# Substitutions in a nanobody designed against a DUF3368 protein

The surface covered by the nanobody lay on a DUF3368 domain-containing protein from Euryarchaeota and was mostly helical. One stretch displayed a tryptophan among charged side chains, while neighbouring helices formed a hydrophobic patch edged by arginines. The structures were models rather than measurements, and every effect on binding is likewise a prediction.

Target sequence: MLVFDATPLIYLAKVGKLHLIGNISEKKVIPASVFEEVVVKGKEAGKTDALIIERLIEQGVFQVTEVKETDAHRELMKNKKLSKADVEVLALAKVEDGFAIVDEDYARWVAEVEDIKCGGTIYLIFSLLEKGVITKREAREIVDGIIEKGWFCSTDLYARILRRLEEKYH

Starting nanobody (VHH): EVQLQESGGGLVQAGGSLRLSCAASGSISSLYATGWYRQAPGKQREVVAVIFISGSIKYVDSVKGRFTISRDNAKNTVYLQMNSLKPEDTAVYYCNVKDYIGPGKDEWGKGTLVTVSS

Residues are numbered sequentially along each chain, not by an antibody scheme. All substitutions were in the binder, and each step was made on, and compared with, the best design so far, termed the parent.

## CDR3 and CDR2 along the target helices

Next to the parent, the Asp99→Gln variant was predicted to bind the target less well. In CDR3, the binder's Asp99 had formed a salt bridge with target Arg164, whereas the neutral glutamine only grazed target Arg160. Losing a negative charge beside these arginines was the likely cost, and the starting design remained the parent.

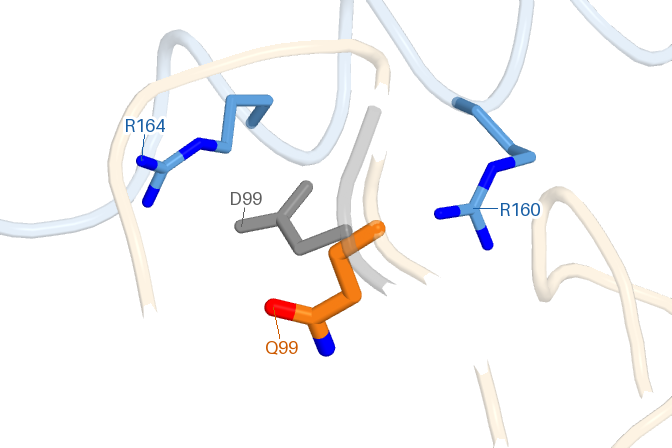
Asp99→Gln beside target Arg160 and Arg164, with the old side chain in gray, the new one in orange and target residues in blue. Throughout, dashed lines are the polar contacts of just the one model drawn; the text goes by what most predictions agree on, which may be fewer bonds.

Taken alone, Ser56→Arg was expected to loosen binding. Serine and arginine at this CDR2 position both made only marginal contact with target Asp105, so the added positive charge found no salt bridge. Elsewhere, the binder's Ile53 lost contact with target Asp156, and its Tyr100 with target Cys118. The long side chain may have disturbed the fit, and it was not kept.

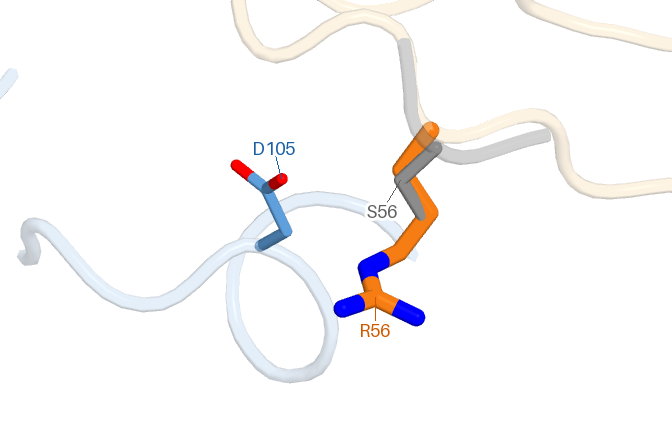
Ser56→Arg near target Asp105.

There was reason to expect that Phe52→Val + Ser54→Tyr would weaken binding. In CDR2, Phe52 had rested against target Asp105 and Trp109, but valine made no lasting contact. Tyrosine reached target Leu157 while giving up the serine's hydrogen bond to Asp105. Binder Leu31 gained contact with target Arg160 and Arg164, and binder Ile101 withdrew from target Leu157 and Arg160. Either substitution could have been responsible, and both were dropped.

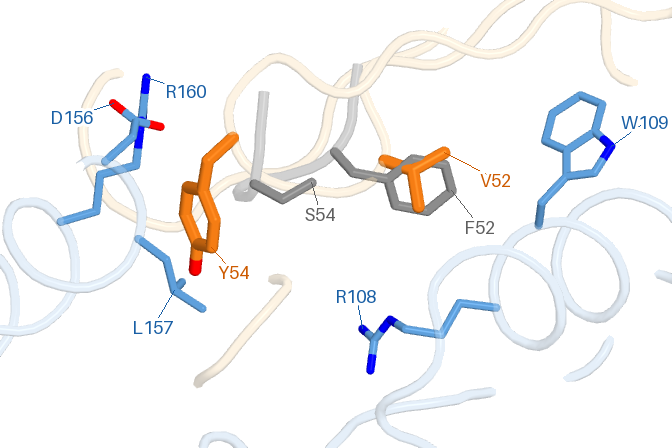
Phe52→Val + Ser54→Tyr near target Trp109 and Leu157, with the old binder superimposed on the new pose.

Compared with the parent, the Tyr100→Ser variant was predicted to bind about equally well. The CDR3 tyrosine had lain against target Arg108 and Cys118 and hydrogen-bonded to Glu112, while serine merely brushed target Arg108 and Tyr123. The tyrosine's contacts were apparently less important than they looked. With no gain from the change, the parent was retained.

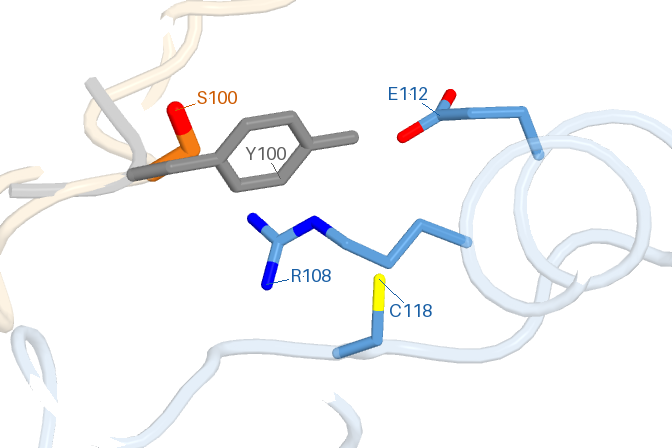
Tyr100→Ser with target Arg108, Glu112 and Cys118.

## CDR1 and the neighbouring loops

The Ser29→Thr + Ser30→Leu variant was expected to bind about as tightly as the parent. CDR1 position 29 had no persistent target contact with either residue. At position 30, a backbone hydrogen bond to target Arg160 gave way to a glancing contact. Binder Tyr100 also lost its hold on target Glu112 and Cys118, again without evident cost. The pair was not adopted.

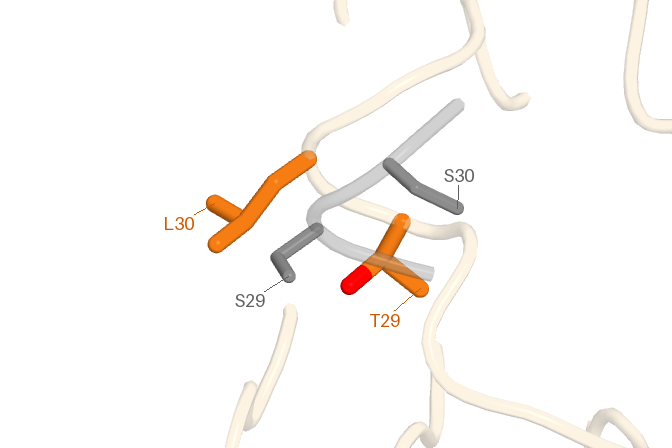
Ser29→Thr + Ser30→Leu, with the old binder overlaid on the new pose and no target residue near enough to be drawn.

For Leu31→Pro + Asp99→Tyr, the models pointed to much weaker binding. Proline in CDR1, like the leucine before it, only skimmed target Arg160. Tyrosine at position 99 lost the salt bridge to target Arg164 and made no stable contact in its place. The whole binder shifted, and its Tyr100 left target Arg108, Glu112 and Cys118. Removing the acid plausibly contributed, as with glutamine, but proline's restriction of the backbone could not be separated from it. Both were discarded.

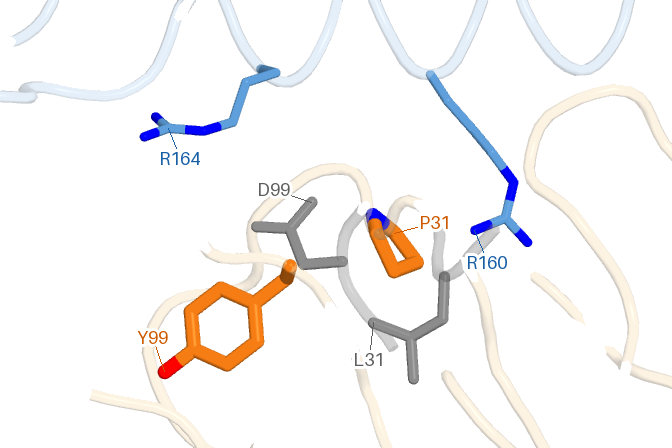
Leu31→Pro + Asp99→Tyr beside target Arg160 and Arg164.

Next to the parent, the Phe52→Trp variant had about the same predicted affinity. The larger ring stayed against target Trp109, although it no longer leaned on Asp105. Either aromatic residue seemed able to cover the target's tryptophan, and phenylalanine was kept.

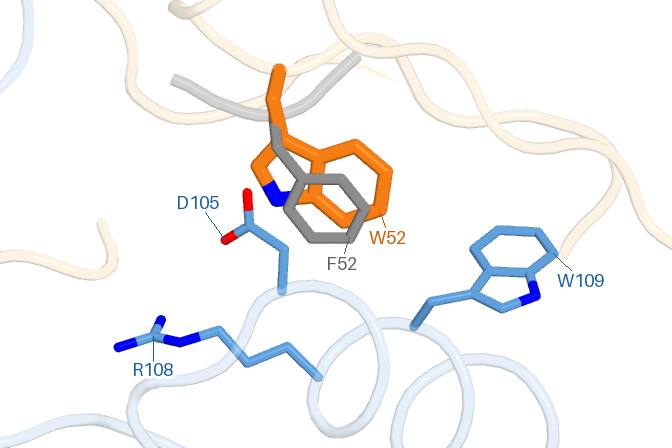
Phe52→Trp with target Asp105, Arg108 and Trp109.

On its own, Pro103→Gly was expected to leave binding roughly unchanged. The CDR3 proline had sat against target Phe126 and Glu130, whereas glycine made only slight contact with target Tyr123. The hydrogen bond from binder Tyr100 to target Glu112 also disappeared. Neither the proline's rigidity nor its contacts appeared essential, and the parent stayed as it was.

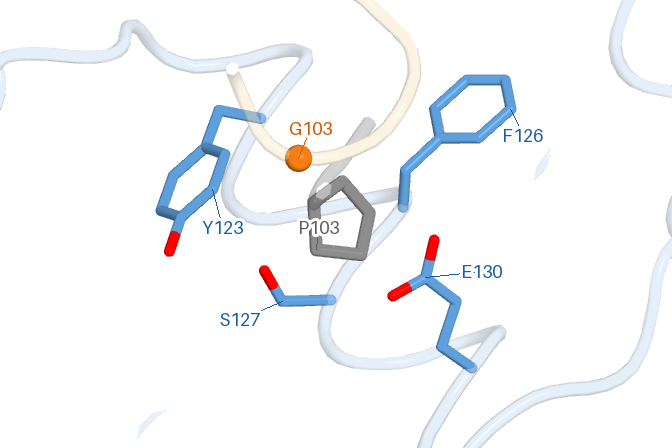
Pro103→Gly near target Tyr123, Phe126 and Glu130.

There was reason to expect that Leu31→Tyr would strengthen binding. Where leucine had scarcely reached target Arg160, tyrosine lay against it, and the adjacent binder Tyr32 gained contact with target Asp105. An aromatic ring suits the flat, charged end of an arginine, which may explain the gain. It came despite the loss of the salt bridge between binder Lys98 and target Glu112, and despite binder Lys58 and Lys105 now approaching the positive charges of target Lys81 and Arg164, respectively. This variant became the parent.

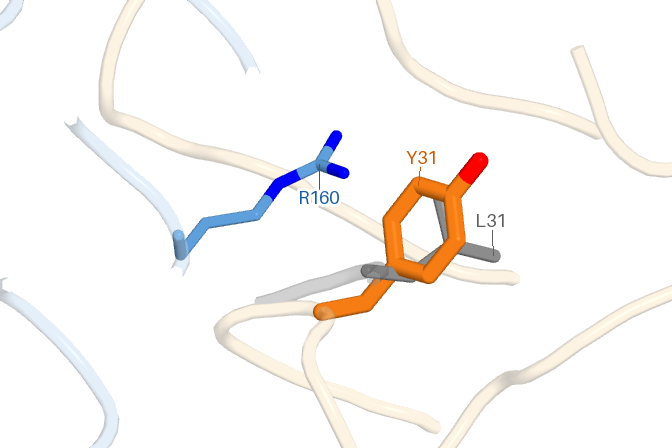
Leu31→Tyr beside target Arg160.

## Around target Trp109 and the helix bearing Arg160

Next to this parent, the Lys58→His variant was predicted to bind better. The CDR2 lysine had touched target Trp109 but sat close to target Lys81. Histidine, which is mostly uncharged at neutral pH, removed that pairing and contacted both Tyr106 and Trp109 of the target. Binder Phe52 also reached target Arg108, and binder Ser56 formed a hydrogen bond to target Asp105. Relief of repulsion and a better match to the aromatic surface probably both helped, and His58 was carried forward.

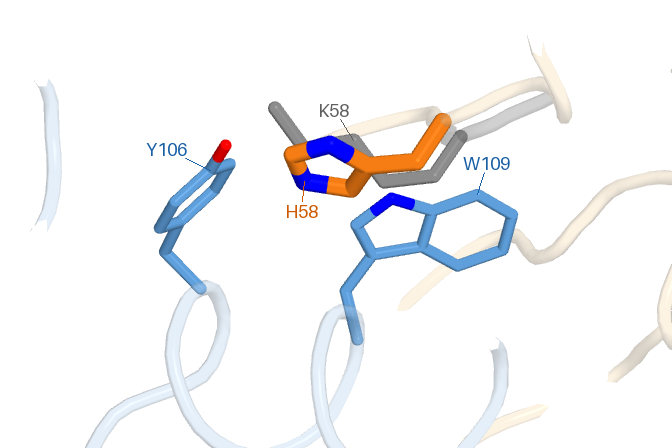
Lys58→His with target Tyr106 and Trp109.

Taken together, Ser30→Gly + Gly102→Ser were expected to tighten binding. Ser30, which in this parent hydrogen-bonded to target Arg163, became a glycine in light contact with target Asp156, Leu157 and Arg160. In CDR3, the new Ser102 formed a hydrogen bond to target Arg164, which glycine had only grazed. Binder Tyr31 gained a hydrogen bond to target Arg160, and binder Tyr32 exchanged one with target Arg108 for one with the backbone of target Asp103. Binder Asp99 settled against Arg160 as Ile101 moved off it. The loops seemed to have found a better polar fit, although neither substitution could be credited alone. Both entered the parent.

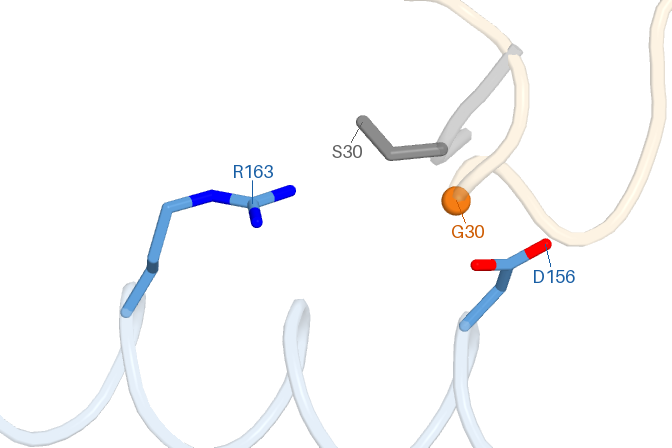
Ser30→Gly near target Asp156 and Arg163.

The models gave reason to expect that Val50→Pro would make binding far weaker. Both residues at this CDR2 position contacted target Trp109, so the local contact did not explain the result. Binder Tyr32, however, lost its hydrogen bonds to target Asp103 and Asp105 and its contact with Leu157, while regaining the bond to Arg108. Proline lacks a backbone amide hydrogen and may have distorted the strand supporting the binding loops. Valine was retained.

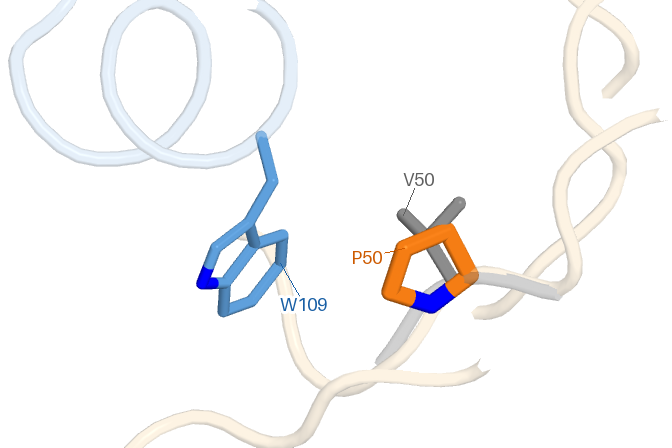
Val50→Pro beside target Trp109.

Relative to the parent, the Asp99→Trp variant was predicted to bind far less well. By this stage, Asp99 formed salt bridges with both Arg160 and Arg164 of the target. Tryptophan lay against the same arginines but could not balance their charge, and binder Ser102 lost its hydrogen bond to Arg164. Together with the glutamine and tyrosine variants, this suggested that the position needed charge rather than bulk. The aspartate stayed.

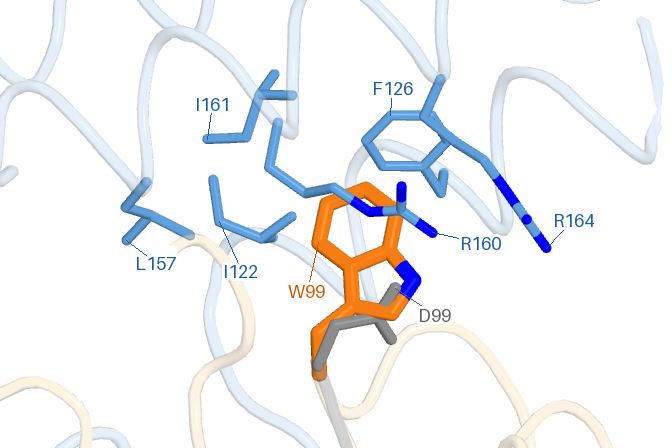
Asp99→Trp among target Phe126, Leu157, Arg160 and Arg164.

Taken alone, Tyr59→Met was expected to bind the target about as tightly as the parent did. Both side chains at this CDR2 position were at the fringe of target Trp109, so little was probably at stake. Binder Asp99 sat less closely against target Arg160, with no apparent penalty. The substitution was not taken up.

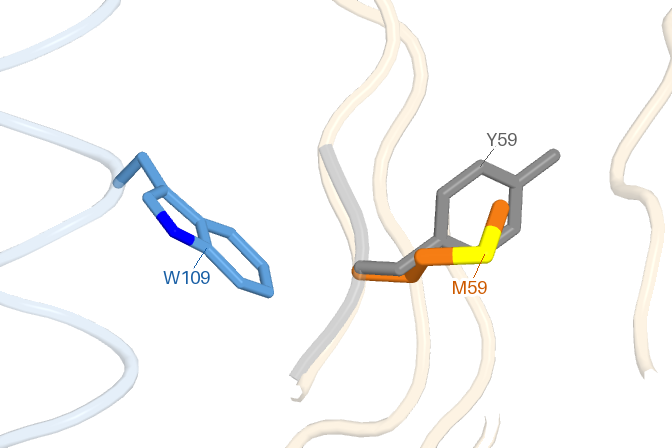
Tyr59→Met near target Trp109.

## The hydrophobic patch and the flank of target Asp105

There was reason to expect that Tyr100→His would make binding weaker. Histidine gave up the tyrosine's contacts with target Cys118 and Glu112, instead hydrogen-bonding to target Arg108 and touching Ile122 and Leu157. Because serine had been tolerated in an earlier parent, loss of the tyrosine contacts was an incomplete explanation. The repositioned ring may have unsettled its neighbours, since binder Tyr31 lost its hydrogen bond to target Arg160 and binder Tyr32 its close fit against target Asp105. Tyrosine was kept.

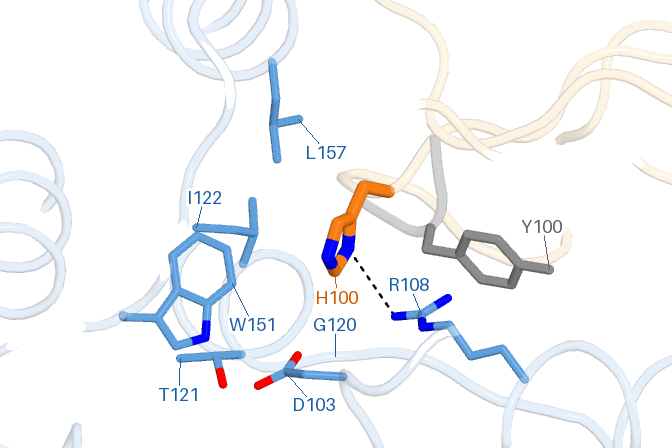
Tyr100→His with target Arg108, Ile122 and Leu157.

Next to the parent, the Ser56→Arg + Ile101→Arg variant was predicted to bind much more weakly. Arg56 lost the serine's hydrogen bond to target Asp105. In CDR3, Ile101 had nestled against target Ile122, Phe126, Ile161 and Arg164. Its replacement lost both isoleucine contacts and brought a positive charge next to Arg164, while binder Tyr100 moved onto the hydrophobic patch. Arginine seemed poorly suited to this site, but Ser56→Arg had already been unfavorable alone, so the share due to position 101 was unknown. Neither was kept.

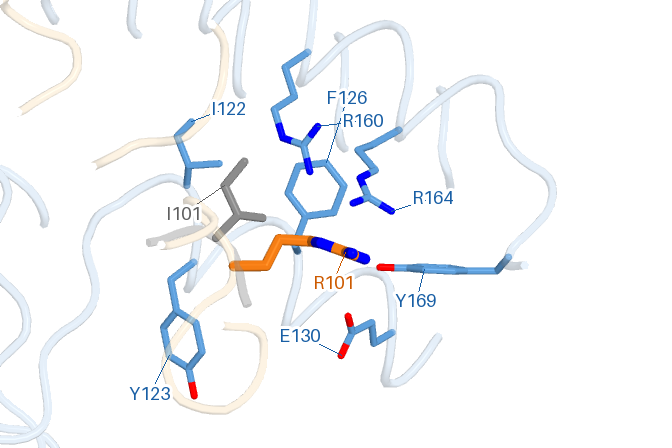
Ile101→Arg among target Ile122, Phe126, Arg160 and Arg164.

On its own, Phe52→Arg was expected to loosen binding greatly. Phenylalanine had spanned target Asp105, Arg108 and Trp109. Arginine formed a salt bridge with Asp105 but left the other two. Binder His58 gained a hydrogen bond to Asp105, while binder Tyr32 lost its bonds to target Asp103 and Asp105. The new ion pair apparently could not replace an aromatic ring against Trp109, a reading consistent with the tryptophan and valine variants. The parent was unchanged.

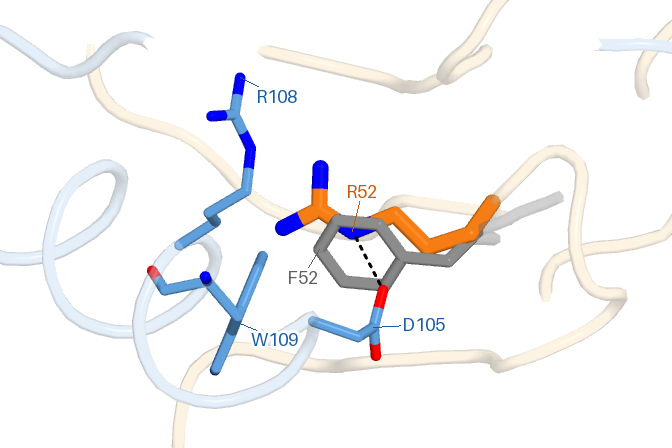
Phe52→Arg with target Asp105, Arg108 and Trp109.

## The resulting interface

The best design combined Ser30→Gly + Leu31→Tyr + Lys58→His + Gly102→Ser. It was predicted to bind far better than the starting nanobody, and its interface was modelled with confidence.

Final sequence: EVQLQESGGGLVQAGGSLRLSCAASGSISGYYATGWYRQAPGKQREVVAVIFISGSIHYVDSVKGRFTISRDNAKNTVYLQMNSLKPEDTAVYYCNVKDYISPGKDEWGKGTLVTVSS

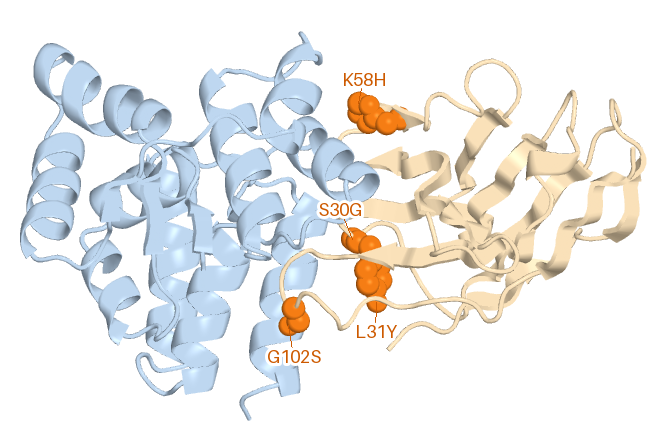
The final complex, with the target in pale blue, the binder in pale orange and side chains that differ from the start as orange spheres.

Around target Trp109, the predictions favored an aromatic residue at binder position 52, valine at 50 and histidine over lysine at 58. Target Asp105 was met by hydrogen bonds from binder Tyr32, Ser54 and Ser56. Binder Tyr37, Val47 and Lys98 contacted target Glu112, but were never varied.

At target Arg160 and Arg164, the predictions favored an acid at binder position 99 and tyrosine at 31, along with the pairing of Gly30 and Ser102. Binder Ile101 supplied a hydrophobic side chain for target Ile122, Phe126 and Ile161, although it was not tested separately. Binder positions 29, 59 and 103 appeared tolerant, and position 100 accepted serine but not histidine.

The predictions argued against removing the charge at binder position 99, placing proline at 50, or introducing arginine at 52, 56 and probably 101. Overall, they favored a binder that covers the target's exposed tryptophan, answers its arginines with acidic and polar groups, and keeps positive charges away from its basic residues.